# Shaping a minibinder for a bacterial pre-16S rRNA nuclease

A leucine in a surface loop of the target, a putative bacterial pre-16S rRNA nuclease, nestles among methionine and aromatic side chains of a 75-residue minibinder. Beside that loop lie a short strand and a helical surface bordered by arginines.

Target sequence: MRWLSIDHGTKKIGLAFSDELEILASPFEVWPQEEERTLDRLARLCREEGVQALCVGLPRHKDGAESATAPAARAFGESLAARTGLPLRFVNEHLSSAEAERLLRERGVKPEKRKLLLDAAAAAVILSELLEDRRAKGIAPAELD

Starting binder: MREIVKKILEGARPVNAEEVLEMAMKNIMLPQGDFKEDGLYYYIFTPLYTGKNYLLIYDAKTGEAIAYEYEPEKQ

The predicted pose of the binder on its target:
């Protein structure tokens, strides 16, 4: 499936895509979080890019406790799923932001650009975890399960 | 065959396709392009932490893959 992955934040959202064979998890963009306007923009993106399923990260603290922002991320994902009619999956985020920053640094991305791209790279980490889990369960790319 | 693939292949070096496929599936990639043609899937990408460029050609019917490592064209 071609997934759209979302790292939800109060000020910004990070976006990533998979290919339809679920081989790549690729950072896309970081958008301003503007509530209904962002949901409308995302619904258009899903149509234009042929998105087949949605993935939303649920923030966690370092100790594994659910972040206070997880309910907002869940509500955002549910609103987008309702607008698009697409299936929705959640992924628990553990250290995704730290991993994403480390990956961008190893790539040679300058500090200023790392801050701008961090959420898109985090969305790609979330997506990679989902795809690995699907492969481990034997779920084919054409199947939702 | 797309012109970009023809150009890549002129200077590309064959590499282990199973290793490239596993790396692509387990890591975050910077895609430079992907498309399908006649049942073949073409992936052009760079892993975030290696800095190398890859062309992966995947046959969805057979599950077979061919991979190449290449350098971007410089002056």
């Amino acid at each position: 499936m071609r997934w759209l992955s979302i790292d939800h934040g109060t000020k910004k959202i990070g976006l990533a895509f998979s290919d339809e064979l679920e081989i790549l998890a690729s950072p896309f963009e970081v958008w301003p979080q503007e509530e209904e306007r962002t949901l409308d923009r995302l619904a258009r993106l899903c149509r234009e890019e042929g998105v087949q399923a949605l993935c939303v990260g649920l923030p966690r603290h370092k100790d594994g406790a659910e972040s206070a922002t997880a309910p907002a991320a869940r509500a955002f994902g549910e609103s987008l799923a309702a607008r698009t009619g697409l299936p929705l999956r959640f992924v628990n985020e553990h250290l995704s932001s730290a991993e994403a920053e480390r990956l961008l640094r190893e790539r040679g991305v300058k500090p200023e650009k790392r801050k701008l791209l961090l959420d898109a790279a985090a969305a790609a980490v979330i997506l990679s975890e989902l795809l690995e889990d699907r492969r481990a369960k034997g779920i084919a790319p054409a199947e939702l399960d | 065959m797309r012109e970009i693939v023809k150009k890549i292949l002129e200077g590309a070096r064959p590499v282990n396709a199973e290793e490239v496929l596993e790396m692509a599936m387990k890591n975050i990639m910077l895609p430079q392009g992907d498309f399908k043609e006649d049942g073949l899937y073409y992936y052009i990408f760079t892993p975030l932490y290696t800095g190398k460029n890859y062309l992966l050609i995947y046959d969805a019917k057979t599950g077979e893959a061919i991979a190449y490592e290449y350098e971007p064209e410089k002056q």

The structures are computed, and the effects on binding, however reasonable they seem, are predicted rather than measured. Substitutions are always in the binder. Each mutant is built on and compared with the baseline, the best design so far.

## Mutant 1

M29→E/L30→E/L56→V weakens predicted binding. On the binder's first strand, E29 keeps methionine's contact with target L24 and adds hydrogen bonds to target A25 and S26, while E30 forms a salt bridge with target R107. V56 loses a faint touch on target I23. The mostly added contacts do not explain the result, although stripping water from the new carboxylates may be costly.

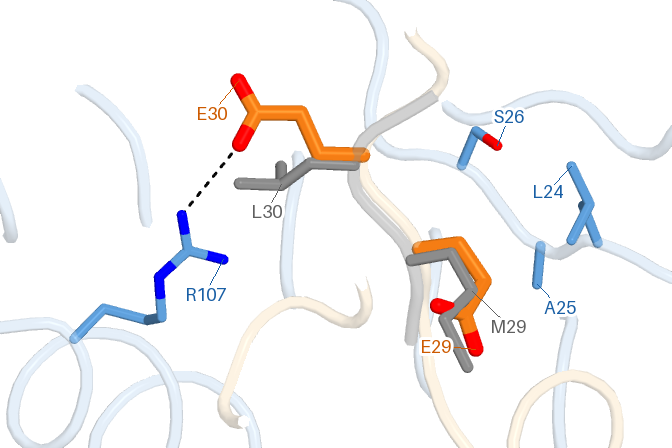
M29→E and L30→E near target L24, A25, S26 and R107, with old side chains gray, new ones orange and target residues blue. The close-ups each come from a single predicted structure, whose polar contacts are dashed; the description keeps to bonds found in a majority of the models.

## Mutant 2

Predicted binding is also weaker with K36→R/Y41→E/L48→I. Binder K36 had a salt bridge to target E20, and Y41 a hydrogen bond; both disappear, and E41 brings a negative charge to this acidic loop, a plausible penalty. Binder I48 merely trades a light touch on target R107 for one on L104.

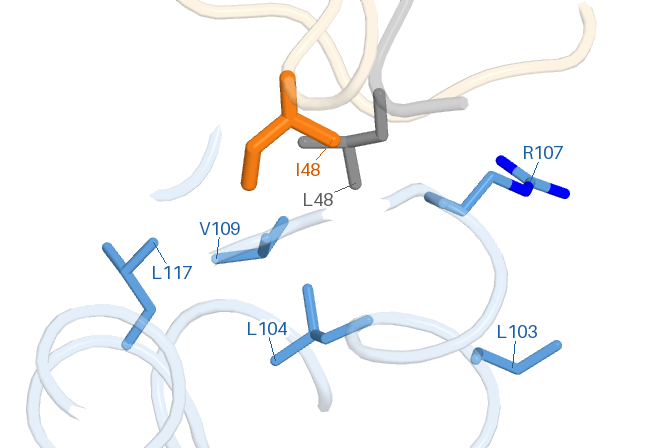
L48→I with target L103, L104, R107, V109 and L117.

## Mutant 3

With I28→M/F45→M/L56→N, predicted binding is much weaker, and the binder cannot be placed reliably. In the baseline, its loop residue I28 rests against target P27, A124 and V125, and F45 covers target L24. Flexible methionines may fill these places poorly, and a polar N56 could disturb the binder's sheet.

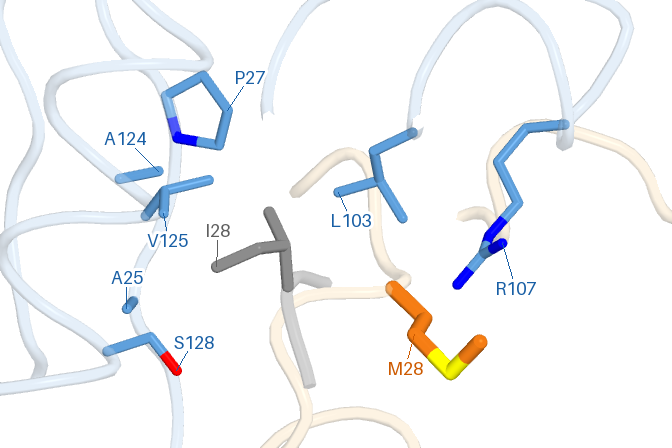
I28→M with target A25, P27, L103, A124 and V125.

## Mutant 4

K26→N/Y43→I/L48→K gives far weaker predicted binding and no trustworthy pose. Binder K26 and L48 only graze the target, whereas Y43, on the second strand, hydrogen-bonds to target D19 and lies against I23 and L24. Isoleucine has neither the hydroxyl nor the ring, making it the leading suspect.

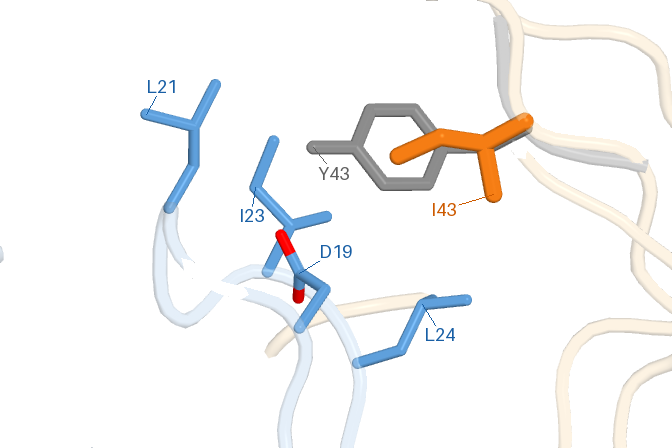
Y43→I, laid onto the earlier design's pose, with target D19, L21, I23 and L24.

## Mutant 5

M25→R/P31→N/Y49→W makes predicted binding much stronger and becomes the baseline. R25, on the binder's second helix, loses methionine's contact with target I23 but stays against R135, keeping the backbone hydrogen bond. Binder N31 meets target L24, where proline met S26. Loop residue W49 reaches target R107, which tyrosine did not steadily do, and binder M29 gains a backbone hydrogen bond to target S26. The larger ring and a strand freed of proline could both help, but their shares are unknown.

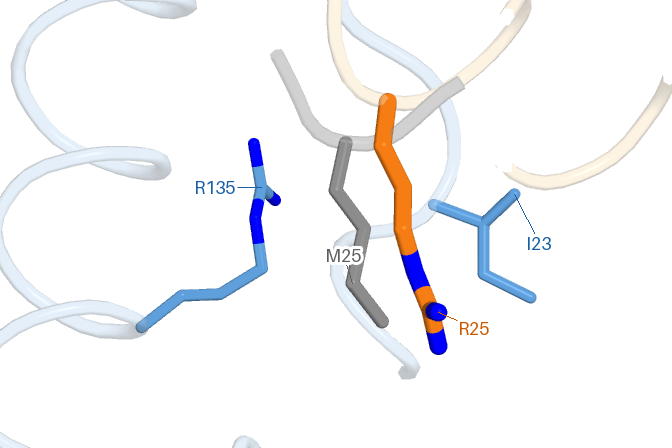
M25→R with target I23 and R135.

## Mutant 6

L30→M alone strengthens predicted binding and is carried forward. Both side chains lie against target P27, and binder N27 even loses a hydrogen bond to target R107. The contacts offer no clear reason, though unbranched methionine may settle better against the proline ring.

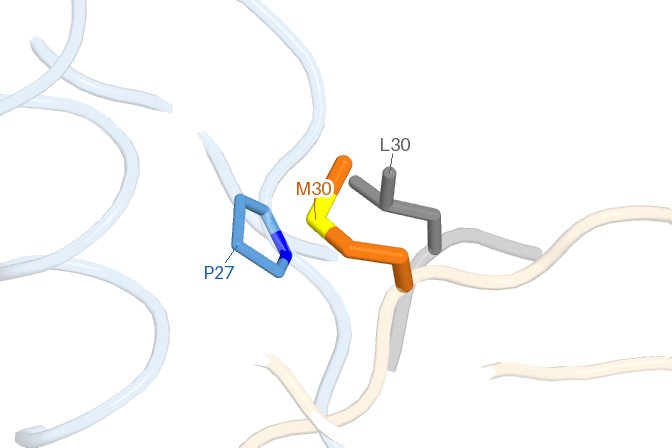
L30→M with target P27.

## Mutant 7

Predicted binding becomes much weaker with R25→A/M29→I/M30→L. Binder A25 lets go of target R135 and makes a backbone hydrogen bond to S128 instead. I29 retains contact with target L24 but loses the backbone pairing with target A25. L30 only brushes target P27, and since it undoes the previous gain, it probably accounts for part of the loss.

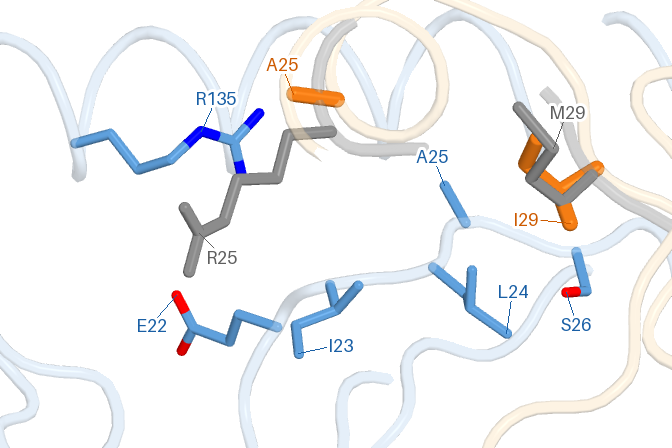
M29→I and R25→A with target I23, L24, A25, S26 and R135.

## Mutant 8

N31→Q/Y41→M/L56→V leaves predicted binding far weaker. Binder Q31 adds a hydrogen bond to target S26, M41 gives up target E20, and V56 no longer reaches target I23. The whole pose shifts, pulling binder I28 off target A124 and V125 and breaking R25's backbone bond to target R135. That displacement likely outweighs the new bond.

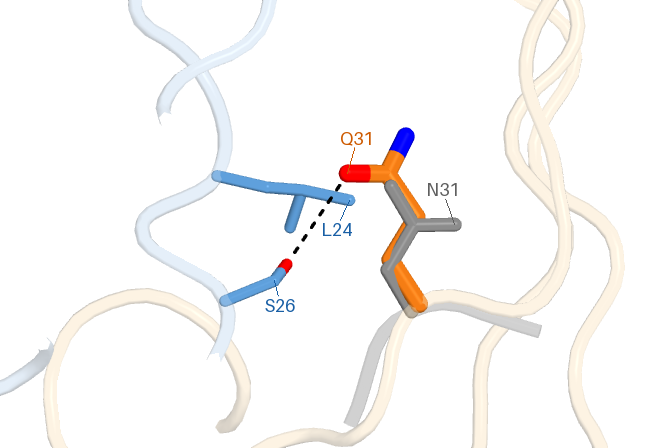
N31→Q with target L24 and S26.

## Mutant 9

For I28→G/M29→K/Y43→I, predicted binding is again much weaker, with no dependable placement. Glycine removes the side chain that touched target P27, L103, A124 and V125. Lysine puts a charge where methionine met target L24, and isoleucine cannot make tyrosine's hydrogen bond to target D19. Any of these could be enough.

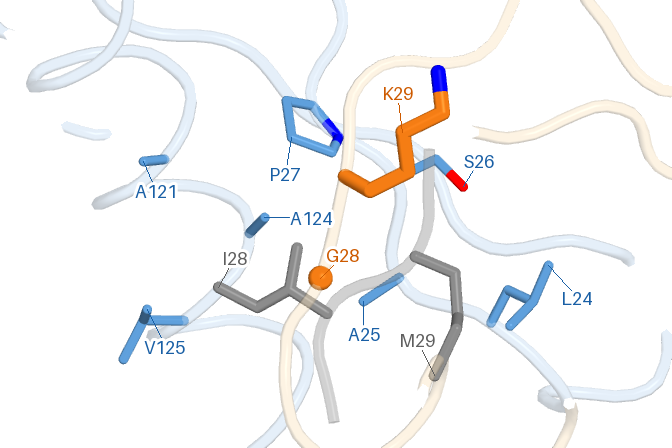
I28→G and M29→K with target L24, A25, S26, P27, A124 and V125.

## Mutant 10

M29→S/Y41→H/T50→Y yields stronger predicted binding and is the new baseline. Binder S29 gives up target L24 but keeps the backbone hydrogen bonds to A25 and S26, suggesting that strand pairing matters more here than bulk. H41 stays on target L21 while losing E20, and Y50 loses threonine's backbone bond to target R107. Elsewhere, binder I28 reaches target A25, and L48 and W49 meet target L103.

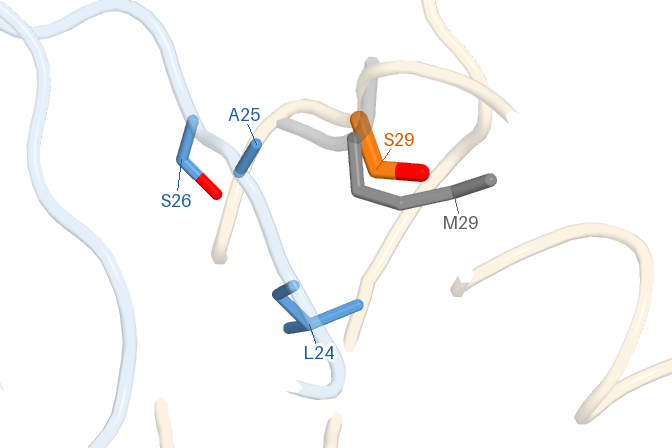
M29→S with target L24, A25 and S26.

## Mutant 11

F45→V/T46→N/P47→E makes predicted binding far weaker. Along the binder's second strand, V45 still touches target L24 with a smaller surface, N46 loses a slight contact with target R107, and E47 loses proline's backbone hydrogen bond to that arginine. Binder S29 also unpairs from target A25. Phenylalanine and proline may help hold the sheet in position.

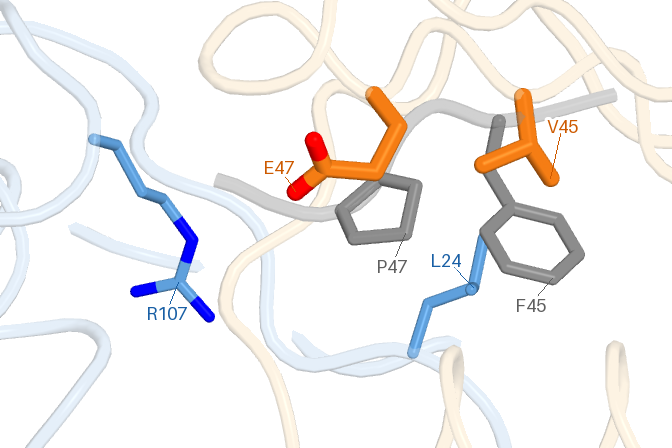
F45→V and P47→E with target L24 and R107.

## Mutant 12

Much weaker predicted binding follows A24→L/I28→V/N31→D. The binder's new L24 presses against the target's L24, and D31 adds a backbone hydrogen bond to target S26. However, the shorter V28 misses target A25 and L103, binder L21 leaves target I23, and R25 loses its backbone bond to target R135. Added bulk may be pushing the binder's helix away.

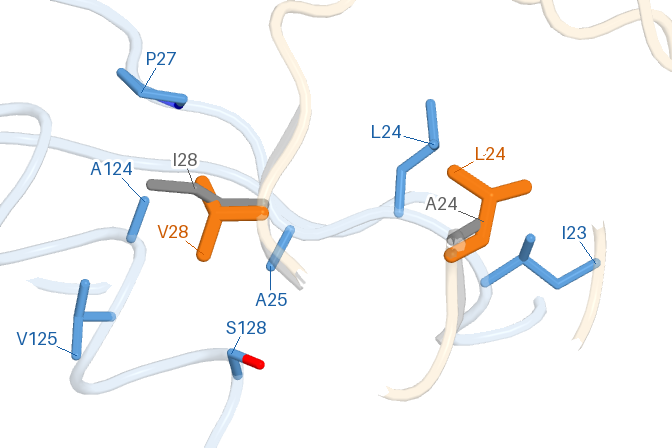
I28→V and A24→L with target I23, L24, A25, A124 and V125.

## Mutant 13

R25→M/N31→P/W49→Y, the reverse of mutant 5, greatly weakens predicted binding. Binder M25 regains target I23, P31 moves from target L24 to S26, and Y49 touches target E106 as well as L103, which binder L48 leaves. The contacts explain little, but the trio's value shows again, still without singling out a member.

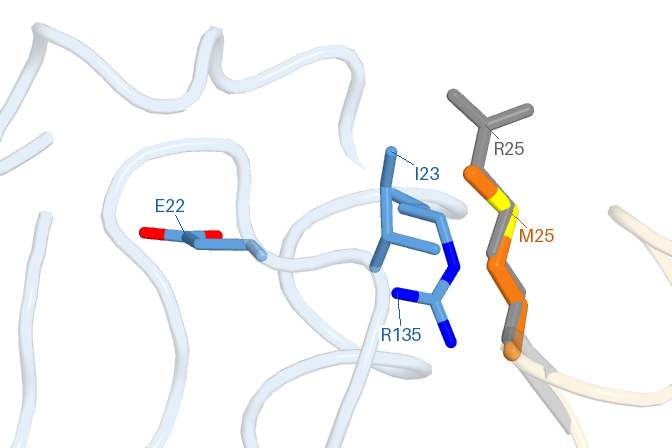
R25→M with target E22, I23 and R135.

## Mutant 14

With H41→M, predicted binding is essentially unchanged, and histidine stays. Either side chain rests on target L21, so no ring seems necessary. This hints that methionine here was not the main problem in mutant 8.

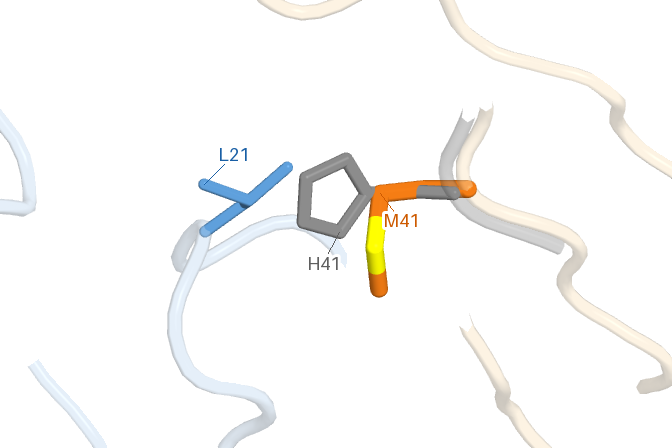
H41→M with target L21.

## Mutant 15

Y50→T leaves predicted binding about the same, and tyrosine is retained. Both residues only skim target R107. Binder L48 and W49 leave target L103, and I28 trades target A25 for A121, at no apparent cost. The gain in mutant 10 therefore probably comes from position 29, position 41 or both.

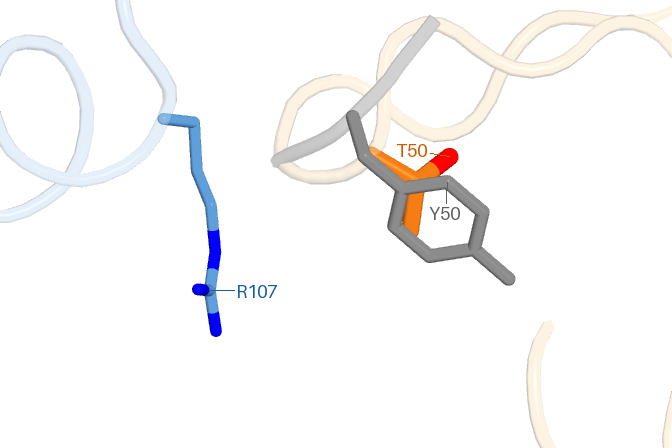
Y50→T with target R107.

## Mutant 16

Predicted binding is weaker for K26→I/I28→V/N31→R. Binder position 26 remains peripheral, V28 again misses target A25 and L103 though it reaches P27, and R31 only grazes target L24 and S26. Binder P47 and L48 lose their backbone hydrogen bonds to target R107, perhaps because the smaller valine or longer arginine alters the seating.

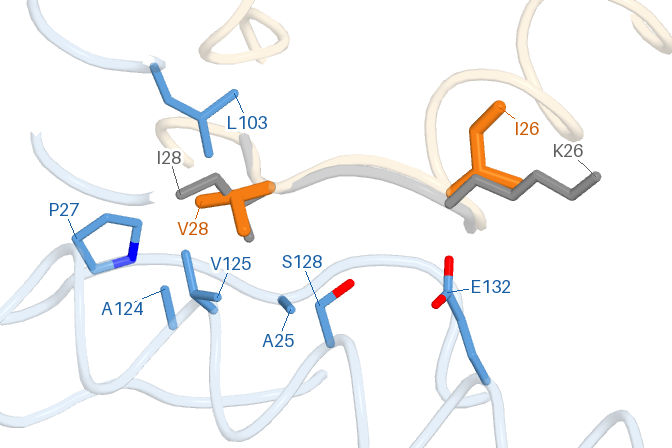
I28→V and K26→I with target A25, P27, L103, A124, V125, S128 and E132.

## What the target wants

The best design is mutant 10, carrying M25→R/M29→S/L30→M/P31→N/Y41→H/Y49→W/T50→Y. Its modelled interface is confident, and its predicted binding is much stronger than the starting binder's.

Final binder: MREIVKKILEGARPVNAEEVLEMARKNISMNQGDFKEDGLHYYIFTPLWYGKNYLLIYDAKTGEAIAYEYEPEKQ

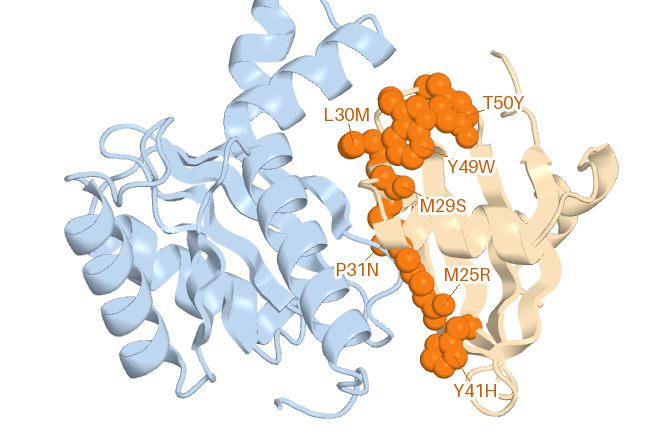
The final complex, target pale blue and binder pale orange, with side chains that differ from the start as orange spheres.

The predictions favor hydrophobic cover for the target's L21, I23 and L24, supplied by binder L21, Y43, F45 and Y58, with Y43 also hydrogen-bonding to target D19. They favor isoleucine at binder position 28, against target L103, A124 and V125. Every mutant replacing I28, Y43 or F45 fares worse, though always alongside other substitutions.

Along the target's strand, serine suffices at binder position 29 for backbone pairing with A25 and S26, and methionine beats leucine at 30, against target P27. Binder R25, N31 and W49 are favored as a set. Target R107 and R135 are held through backbone hydrogen bonds, the first by binder P47 and L48, the second by R25. Binder position 41 accepts histidine or methionine, and 50 accepts tyrosine or threonine.

The predictions argue against shrinking the hydrophobic anchors and, more tentatively, against charges at binder positions 29 to 31 or an acid at 41. In these models, an added salt bridge or hydrogen bond is no guarantee of stronger binding.